Mutations in an antibody Fv modeled against ferredoxin

Target, ferredoxin: MKIIHSVEKCIGCGLCASICPDFWEMEDNDNKAHLKGQKSETEEEKEIIEESCAKEAAESCPVQAIEIL

Starting heavy and light variable domains: VH: EVQLQESGPGLVKPSQSLSLTCTVTGYSNGPIINWNWLRQLPGNKLEWMGYILAKDVTRYNPSLKRRISITRDTSKNQFFLQLNSVTTEDTATYYCARGIIEGSIIIQYWGQGTSVTVSS VL: DIQMTQTTSSLSASLGDRVTISCRASQDIGKLLNWYQQKPDGTVKLLIYYASTLQSGVPSRFSGSGSGTDYSLTISNLDQDDIATYFCQQTKSIPLTFGGGTKLEIK

The two are predicted to dock like this:
């Protein structure tokens, strides 16, 4: 399964990094959340074995910037 | 009902640190809570200073980032503001507030405010 | 930083009137805008979030509207309790920024 994160939609609230620090971190340069180790300006992807905290992060995002496929 | 109360010194000397405590009573947990500090400067100028989320994730106003620290003690239902190296420009009424992130960042419940003067 | 402008700093109206308070953002904020009421004693309450959604317990005579850069708060059937200063706030990006406020007086 795959996480899709729209950095473009992100408002920088910090919620996904709070709920799911295993996968997300906040970036000071653009004040947005990113999948760890990634720096795309538009969209990021990560393959995962199990949903873990990513499901809650996706459901909680106020701008629906996170999908799990 | 959630109630917030600011406490701390009303007078601080320039170059010192301002430390305030927010005590939360009537507390009810939600999964998406943020704990805010704000201030009102002369001329009705409201300024968001920052907030803290679970697992100590903080978001700060960039204008204060080098001087501000927000922390919390969940065992006492308290959170704290520290503003270092204050000047007379930091004279304001300071508010703590509880918000939620649900469709937007929403600052729902505010404390009564506490006046802080920075003066020699 | 997104700047929020409330060009009217003071407004005077009569009991029972309808007033509209305007707020303009320096860029499109996608309805990520809140309205707050500050009473003369300094207490602050959330009225509206996401441009038009009423906070629980707020009378329905308060309403919000707008999109893009232009937003407004409408207060119908003005009541003595509505003497306050009203602030808009954008939540599109950090730092979260407020308008300069509009003080409402009842004559």
């Amino acid at each position: 399964m795959k996480i899709i994160h729209s950095v473009e939609k992100c408002i920088g609230c910090g919620l996904c990094a709070s709920i799911c620090p295993d996968f997300w971190e906040m970036e000071d340069n653009d004040n947005k959340a990113h999948l760890k180790g990634q720096k795309s300006e538009t969209e990021e992807e990560k393959e995962i074995i199990e949903e873990s905290c990513a499901k809650e992060a996706a459901e909680s995002c106020p701008v629906q910037a996170i999908e799990i496929l | 009902e959630v109630q917030l109360q600011e406490s701390g010194p009303g007078l601080v000397k320039p170059s010192q640190s301002l430390s305030l405590t927010c005590t939360v009573t009537g507390y009810s947990n939600g999964p998406i809570i943020n704990w805010n500090w704000l201030r009102q400067l002369p001329g009705n100028k409201l300024e968001w200073m920052g907030y803290i989320l679970a697992k100590d994730v903080t978001r700060y106003n960039p204008s204060l980032k080098r001087r501000i620290s927000i922390t919390r003690d969940t065992s006492k239902n308290q959170f704290f503001l520290q503003l270092n190296s204050v000047t007379t420009e930091d004279t304001a009424t300071y508010y703590c507030a509880r918000g939620i992130i649900e469709g937007s960042i929403i600052i729902q419940y505010w404390g009564q405010g506490t006046s802080v003067t920075v003066s020699s | 930083d997104i700047q929020m402008t409330q060009t009217t700093s003071s407004l005077s109206a009569s009991l029972g009137d309808r007033v509209t308070i305007s707020c303009r953002a320096s860029q499109d904020i996608g309805k990520l805008l809140n309205w707050y009421q500050q009473k003369p004693d300094g207490t602050v309450k959330l009225l509206i979030y996401y441009a038009s959604t009423l906070q629980s317990g707020v009378p329905s005579r308060f309403s919000g509207s707008g999109s893009g850069t232009d937003y407004s708060l409408t207060i119908s059937n003005l009541d003595q309790d509505d003497i306050a200063t009203y602030f808009c706030q954008q939540t599109k990006s950090i730092p979260l920024t407020f308008g300069g406020g509009t003080k409402l007086e009842i004559k």

The site centered on a ferredoxin loop, Ile11 to Gly14, the helix that follows it, and nearby Met26 and Pro62. The starting Fv met it mostly through heavy CDR-H2 and CDR-H3. All structures here were computed, and every effect on binding is a prediction drawn from them rather than a measurement. Residues are numbered sequentially along each chain, with antibody residues marked heavy or light. Each mutant was built on and compared with the reference, the best design up to that point.

Mutant 1. Heavy Y51P and K55H in CDR-H2, with heavy I101V in CDR-H3, were predicted to bind worse. Heavy Tyr51 had hydrogen-bonded to the backbone of target Cys13, heavy Lys55 had rested against target Pro21, and heavy Ile101 had lain against target Cys13, Leu15 and Pro62. Proline cannot supply tyrosine's hydroxyl, and valine has less reach than isoleucine. The mutant could not be placed reliably, and the loss could not be assigned to one mutation.

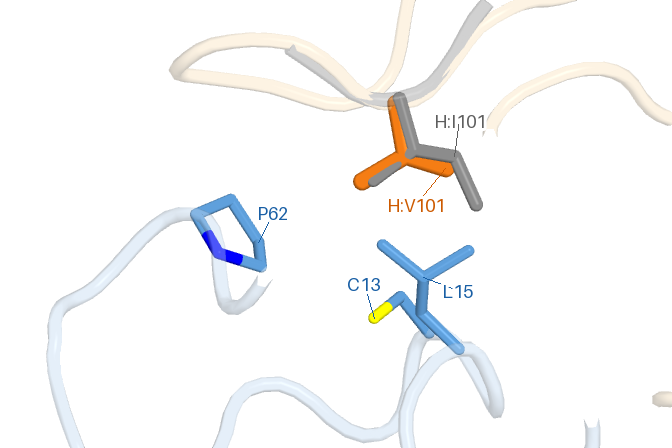
Heavy I101V beside target Cys13, Leu15 and Pro62, with the old side chain gray, the new one orange and target residues blue. Throughout, dashed lines are the polar contacts of just the one model drawn; only those that persist from model to model count as bonds in the text.

Mutant 2. With heavy R59Y alone, computed binding went down sharply. In CDR-H2, heavy Arg59 had hydrogen-bonded to the backbone of target Gly12 while lying along Cys13 and Met26. The tyrosine mutant had no dependable pose. A rigid ring probably could not replace a flexible chain that offers both nonpolar surface and hydrogen-bond donors at its tip.

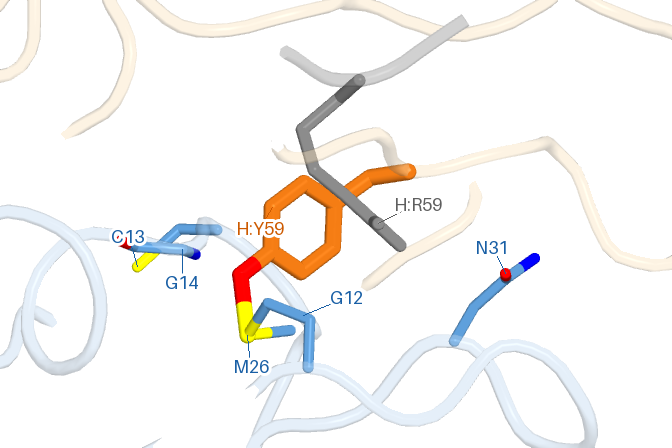
Heavy R59Y with target Gly12, Cys13, Gly14, Met26 and Asn31.

Mutant 3. Heavy I101N had a strongly negative predicted effect. It put a polar amide where isoleucine had fitted among target Cys13, Leu15 and Pro62, and the placement of the Fv became uncertain. This single mutation suggested that the patch needs a hydrophobic partner, since an amide buried there would give up water with little in return.

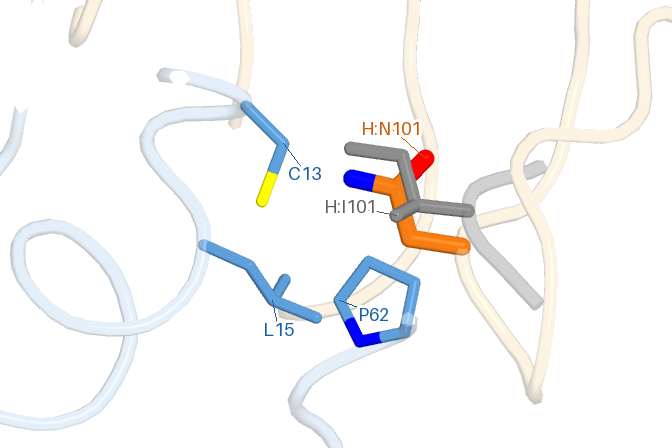
Heavy I101N with target Cys13, Leu15 and Pro62.

Mutant 4. Heavy A54Y and V57H in CDR-H2, with light I94S in CDR-L3, came out behind in the prediction. The backbone of heavy Ala54 had hydrogen-bonded to target Ser18, which tyrosine only grazed. Heavy His57 kept valine's contact with Ser18, and light Ser94 stayed marginal near target Gly12 and Asn31, also brushing Ile11. The larger heavy-chain side chains thus gained no new hold, though no mutation could be singled out.

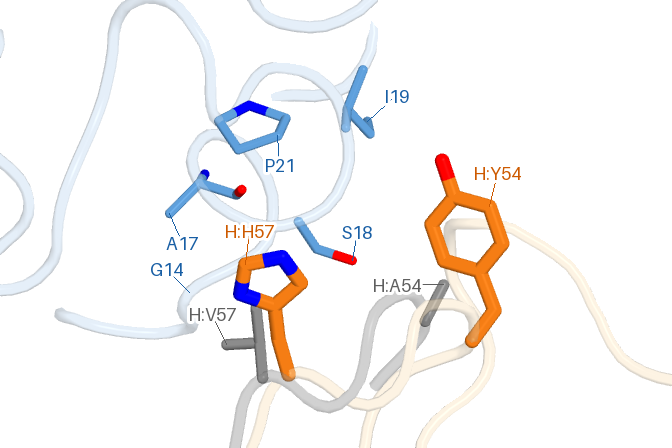
Heavy V57H and A54Y with target Gly14, Ala17, Ser18, Ile19 and Pro21.

Mutant 5. The combination of heavy K55V, R59G and I101V scored far below the reference in the prediction and gave no trustworthy pose. Glycine removed the whole side chain that had reached target Gly12, Cys13 and Met26. Given mutant 2, that was a likely cause, although the shorter side chains facing target Pro21 and the Leu15 patch may have contributed.

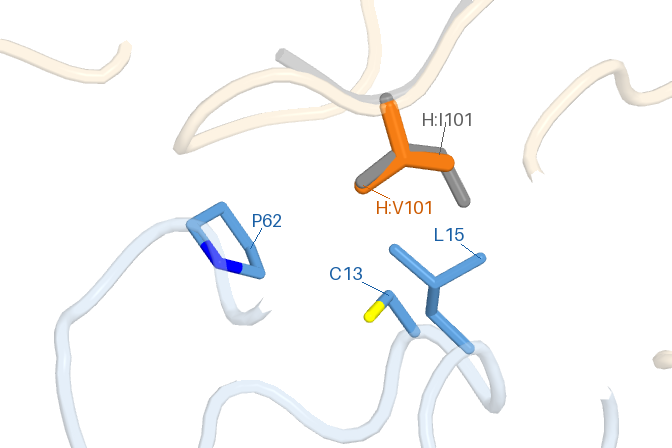
Heavy I101V, laid onto the earlier design's pose, with target Cys13, Leu15 and Pro62.

Mutant 6. Heavy S104A left computed binding about the same. This CDR-H3 position only skimmed target Pro62 as either serine or alanine, so the hydroxyl appeared to contribute little. The starting design remained the reference.

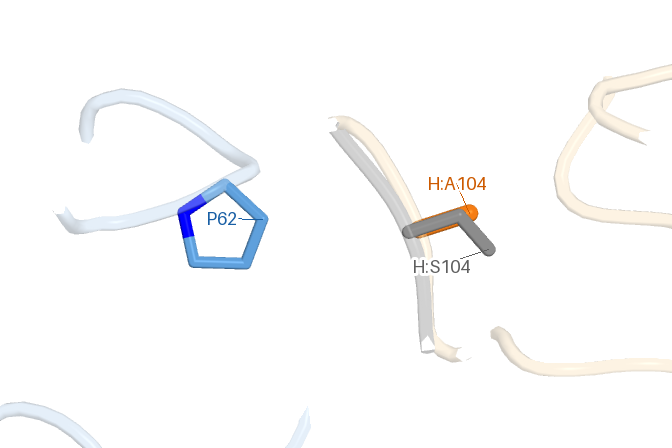
Heavy S104A near target Pro62.

Mutant 7. Heavy E102L, in CDR-H3, was predicted to bind better and became the reference. Neither glutamate nor leucine made a consistent contact with ferredoxin, and the backbone hydrogen bond from heavy Ala54 to target Ser18 disappeared, so the contacts did not explain the gain. Removing a negative charge near an acidic target may have helped, or leucine may have influenced the loop's shape.

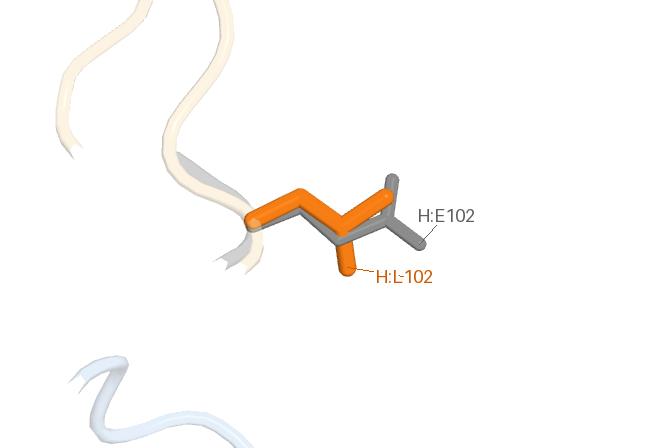
Heavy E102L, with no target residue close enough to be drawn.

Mutant 8. For light L32Y, in CDR-L1, the predicted effect was negative. Leucine had only brushed target Ile11 and Val63, whereas tyrosine settled against Val63, and the bond between heavy Ala54 and target Ser18 returned. These apparent gains left the result unexplained, and showed that added contact need not improve a design.

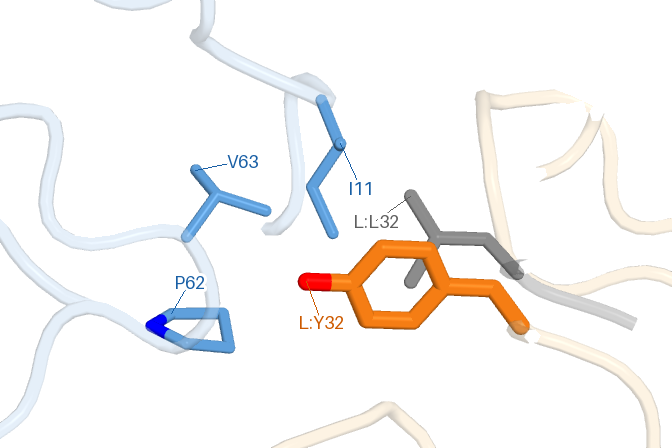
Light L32Y with target Ile11, Pro62 and Val63.

Mutant 9. Heavy I32W and R59S, together with light T91N, were predicted to bind much worse. In the reference, heavy Arg59 bonded to the backbones of both target Gly12 and Asn31, a span that serine is too short to cover. Tryptophan also added bulk in CDR-H1, where heavy Ile32 had met target Leu15, while light Thr91 had been peripheral to target Ile11. No reliable pose emerged, as with the earlier replacements of the arginine.

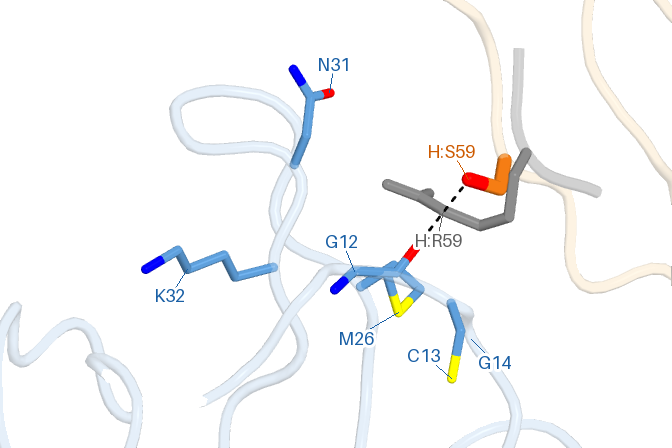
Heavy R59S with target Gly12, Cys13, Gly14, Met26, Asn31 and Lys32.

Mutant 10. Heavy Y51F, heavy S104V and light K92P came out far behind in the prediction, with no settled pose. Phenylalanine kept the ring of heavy Tyr51, which lay against target Cys13, but lacked the hydroxyl for bonding to that residue's backbone. The other two positions had only grazed target Pro62 and Ile11, respectively. The missing hydroxyl was a plausible cause, but proline could also have distorted CDR-L3.

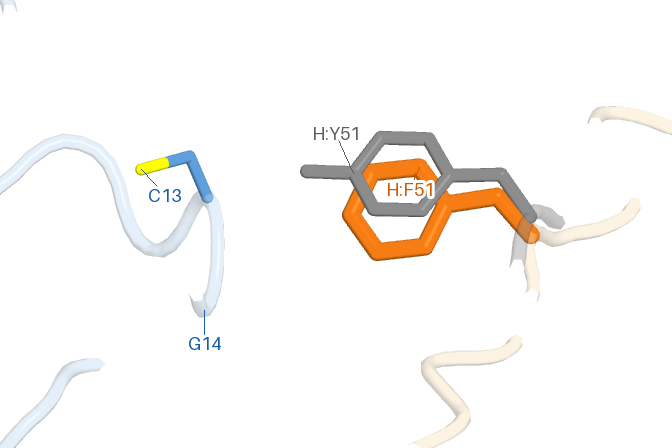
Heavy Y51F, laid onto the earlier design's pose, with target Cys13 and Gly14.

Mutant 11. When heavy V57T was paired with light S93L, computed binding went down steeply. Threonine retained valine's contact with target Ser18, and light Leu93 in CDR-L3 brushed target Cys10 as well as the Ile11 that serine had skimmed. Such small shifts did not account for so large a loss. Exchanging a methyl for a hydroxyl at heavy 57 may have been costly, but it was not tested alone.

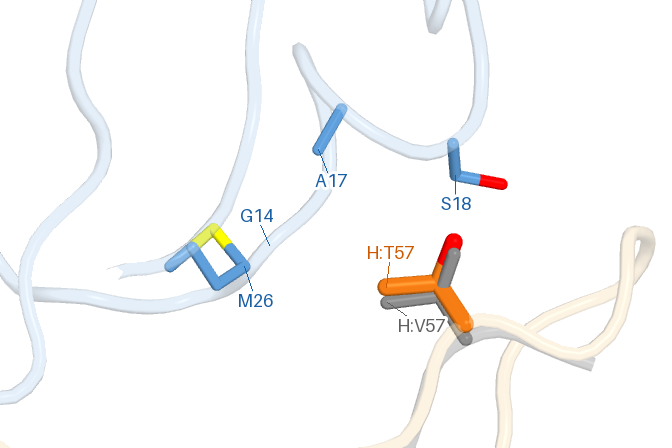
Heavy V57T with target Gly14, Ala17, Ser18 and Met26.

Mutant 12. Heavy I32R, heavy G103E and light T53S together had a positive predicted effect, and all were carried into the new reference. Heavy Arg32 traded isoleucine's contact with target Leu15 for a place against Ser60 and a hydrogen bond to its backbone. Heavy 103 still only skimmed target Pro62, and light 53 in CDR-L2 had no lasting contact before or after. Arginine's long reach to a backbone acceptor was the most visible explanation, though the credit belonged to the set.

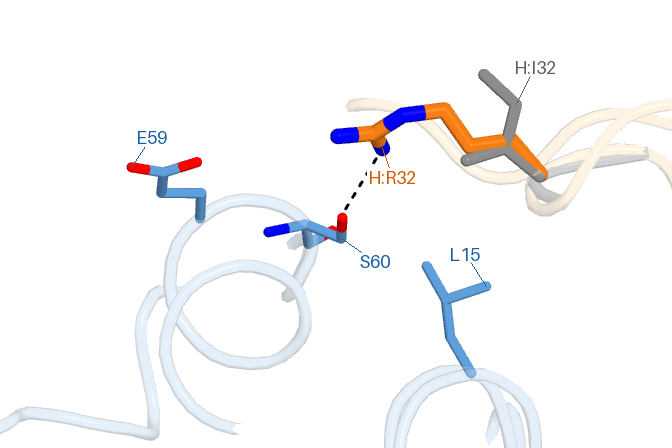
Heavy I32R with target Leu15, Glu59 and Ser60.

Mutant 13. Heavy R32Y with heavy L102S scored below the reference in the prediction. Heavy Tyr32 touched target Leu15 and Ser60 and hydrogen-bonded to Ser60, replacing arginine's bond to the backbone. Heavy 102 grazed target Pro62 as either residue, and heavy Ala54 regained its bond to target Ser18. The contacts looked no poorer, so the loss may have come from giving up arginine's charge, leucine's hydrophobicity, or both.

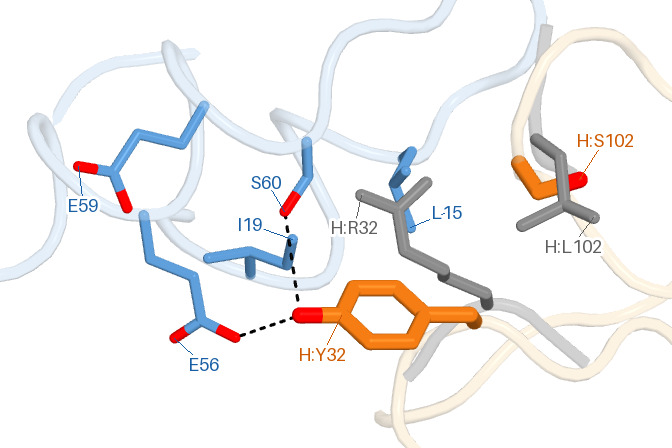
Heavy R32Y and L102S with target Leu15, Ile19, Glu56, Glu59 and Ser60.

Mutant 14. Heavy Y51T, I101P and L102Y had a large negative predicted effect, and the Fv could not be positioned with confidence. Threonine was probably too short to reproduce the bond from heavy Tyr51 to target Cys13. Proline replaced the isoleucine that covered target Cys13, Leu15 and Pro62, and would also constrain CDR-H3. Two central contacts were altered at once, so little could be learned about tyrosine at the peripheral heavy 102.

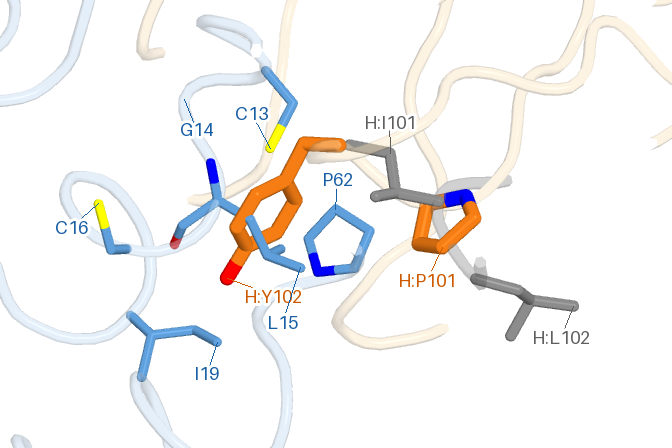
Heavy I101P and L102Y, laid onto the earlier design's pose, with target Cys13, Gly14, Leu15, Cys16, Ile19 and Pro62.

Mutant 15. Light I94L, on its own, was predicted to bind far worse. Light Ile94 by then sat firmly against target Gly12 and Asn31, whereas leucine only brushed Ile11, Gly12 and Cys13. A new contact between heavy Val57 and target Gly14 did not compensate. The two side chains are isomers, so shape probably mattered, with isoleucine's branch close to the backbone fitting this surface better.

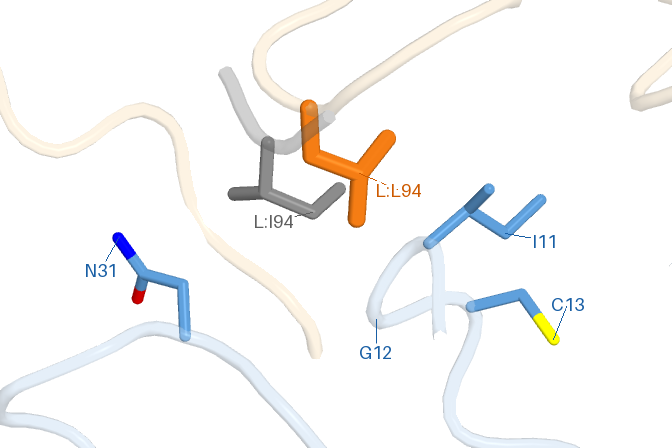
Light I94L with target Ile11, Gly12, Cys13 and Asn31.

Mutant 16. With heavy V57L and light K92G, computed binding went up, and the pair entered the reference. Valine had rested only on target Ser18, but the longer leucine also reached Gly14, Ala17 and Met26, a largely nonpolar surface. Light 92 stayed at the fringe of target Ile11. Better filling by leucine was the likelier explanation, although glycine may have helped by relaxing CDR-L3.

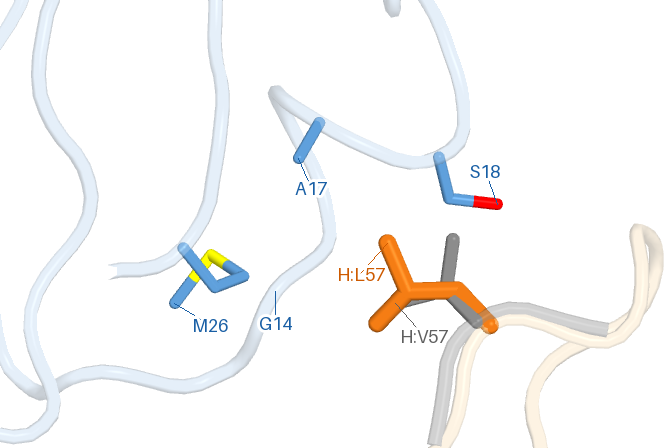
Heavy V57L with target Gly14, Ala17, Ser18 and Met26.

Mutant 17. Heavy L53F, K55H and I105V scored far below the reference in the prediction and yielded no credible pose. Heavy Leu53 had fitted against target Gly14 and Ser18, and heavy Ile105 against target Ile11 and Cys13, while heavy Lys55 by then only skimmed target Ser18 and Ile19. Phenylalanine may have crowded the first spot and valine underfilled the second, but their effects could not be separated.

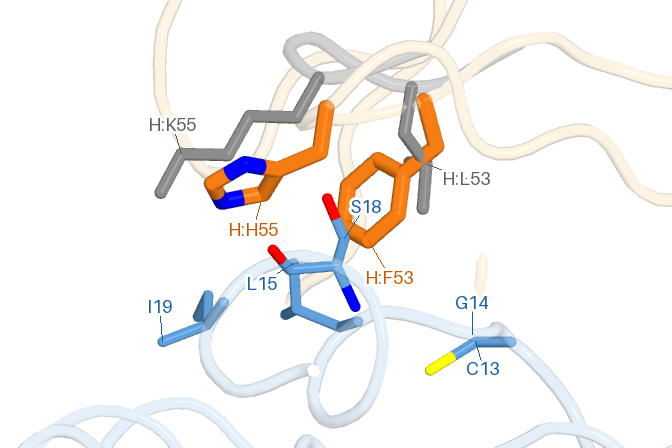
Heavy L53F and K55H, laid onto the earlier design's pose, with target Cys13, Gly14, Leu15, Ser18 and Ile19.

Mutant 18. Heavy L57Y with light G92K came out behind in the prediction. Tyrosine kept contact with target Ala17, Ser18 and Met26 but lost Gly14, suggesting that a flat ring fitted less well than leucine. The restored lysine only grazed target Cys10 and Ile11. Because both positions again changed together, their shares remained unresolved.

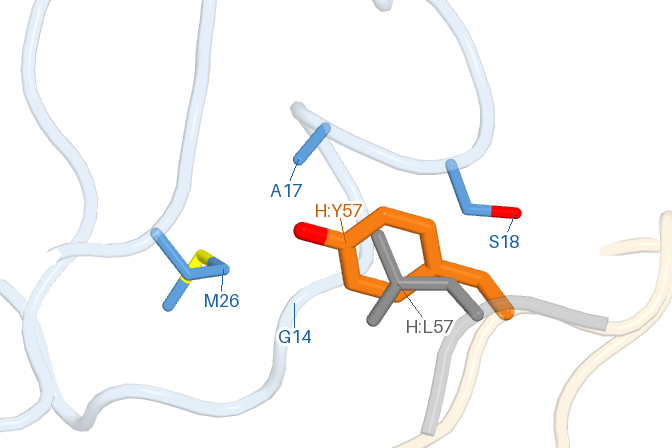
Heavy L57Y with target Gly14, Ala17, Ser18 and Met26.

The best design overall was mutant 16, which carried heavy I32R, V57L, E102L and G103E, and light T53S and K92G. It was predicted to bind far better than the start, and its interface was modeled with confidence.

Final heavy and light variable domains: VH: EVQLQESGPGLVKPSQSLSLTCTVTGYSNGPRINWNWLRQLPGNKLEWMGYILAKDLTRYNPSLKRRISITRDTSKNQFFLQLNSVTTEDTATYYCARGIILESIIIQYWGQGTSVTVSS VL: DIQMTQTTSSLSASLGDRVTISCRASQDIGKLLNWYQQKPDGTVKLLIYYASSLQSGVPSRFSGSGSGTDYSLTISNLDQDDIATYFCQQTGSIPLTFGGGTKLEIK

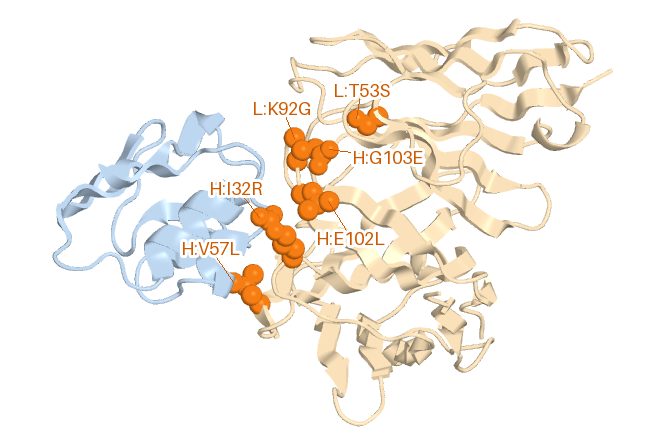
The whole final complex, with the target pale blue, the binder pale orange and the side chains that differ from the start shown as orange spheres.

Against this target, the predictions favored long side chains that hydrogen-bond to exposed backbone: heavy Arg59 to target Gly12 and Asn31, heavy Tyr51 to target Cys13, and heavy Arg32 to target Ser60. Around these they favored closely fitted aliphatic residues: heavy Ile101 on target Cys13, Leu15 and Pro62, heavy Ile105 on target Ile11 and Cys13, heavy Leu53 and Leu57 around target Gly14 and Ser18, and light Ile94 on target Gly12 and Asn31. Single mutations supported heavy Arg59, heavy Ile101 and light Ile94, as well as leucine over glutamate at the outlying heavy 102. The other preferences rested on combined mutations.

The predictions argued against replacing heavy Arg59 or Tyr51, making heavy 101 polar, or treating leucine as equivalent to isoleucine at light 94. They gave no encouragement to added aromatic bulk, since every mutant that introduced an aromatic ring fell behind, though mostly alongside other mutations. Nor did they reward chasing the bond from heavy Ala54 to target Ser18, which the best design did without.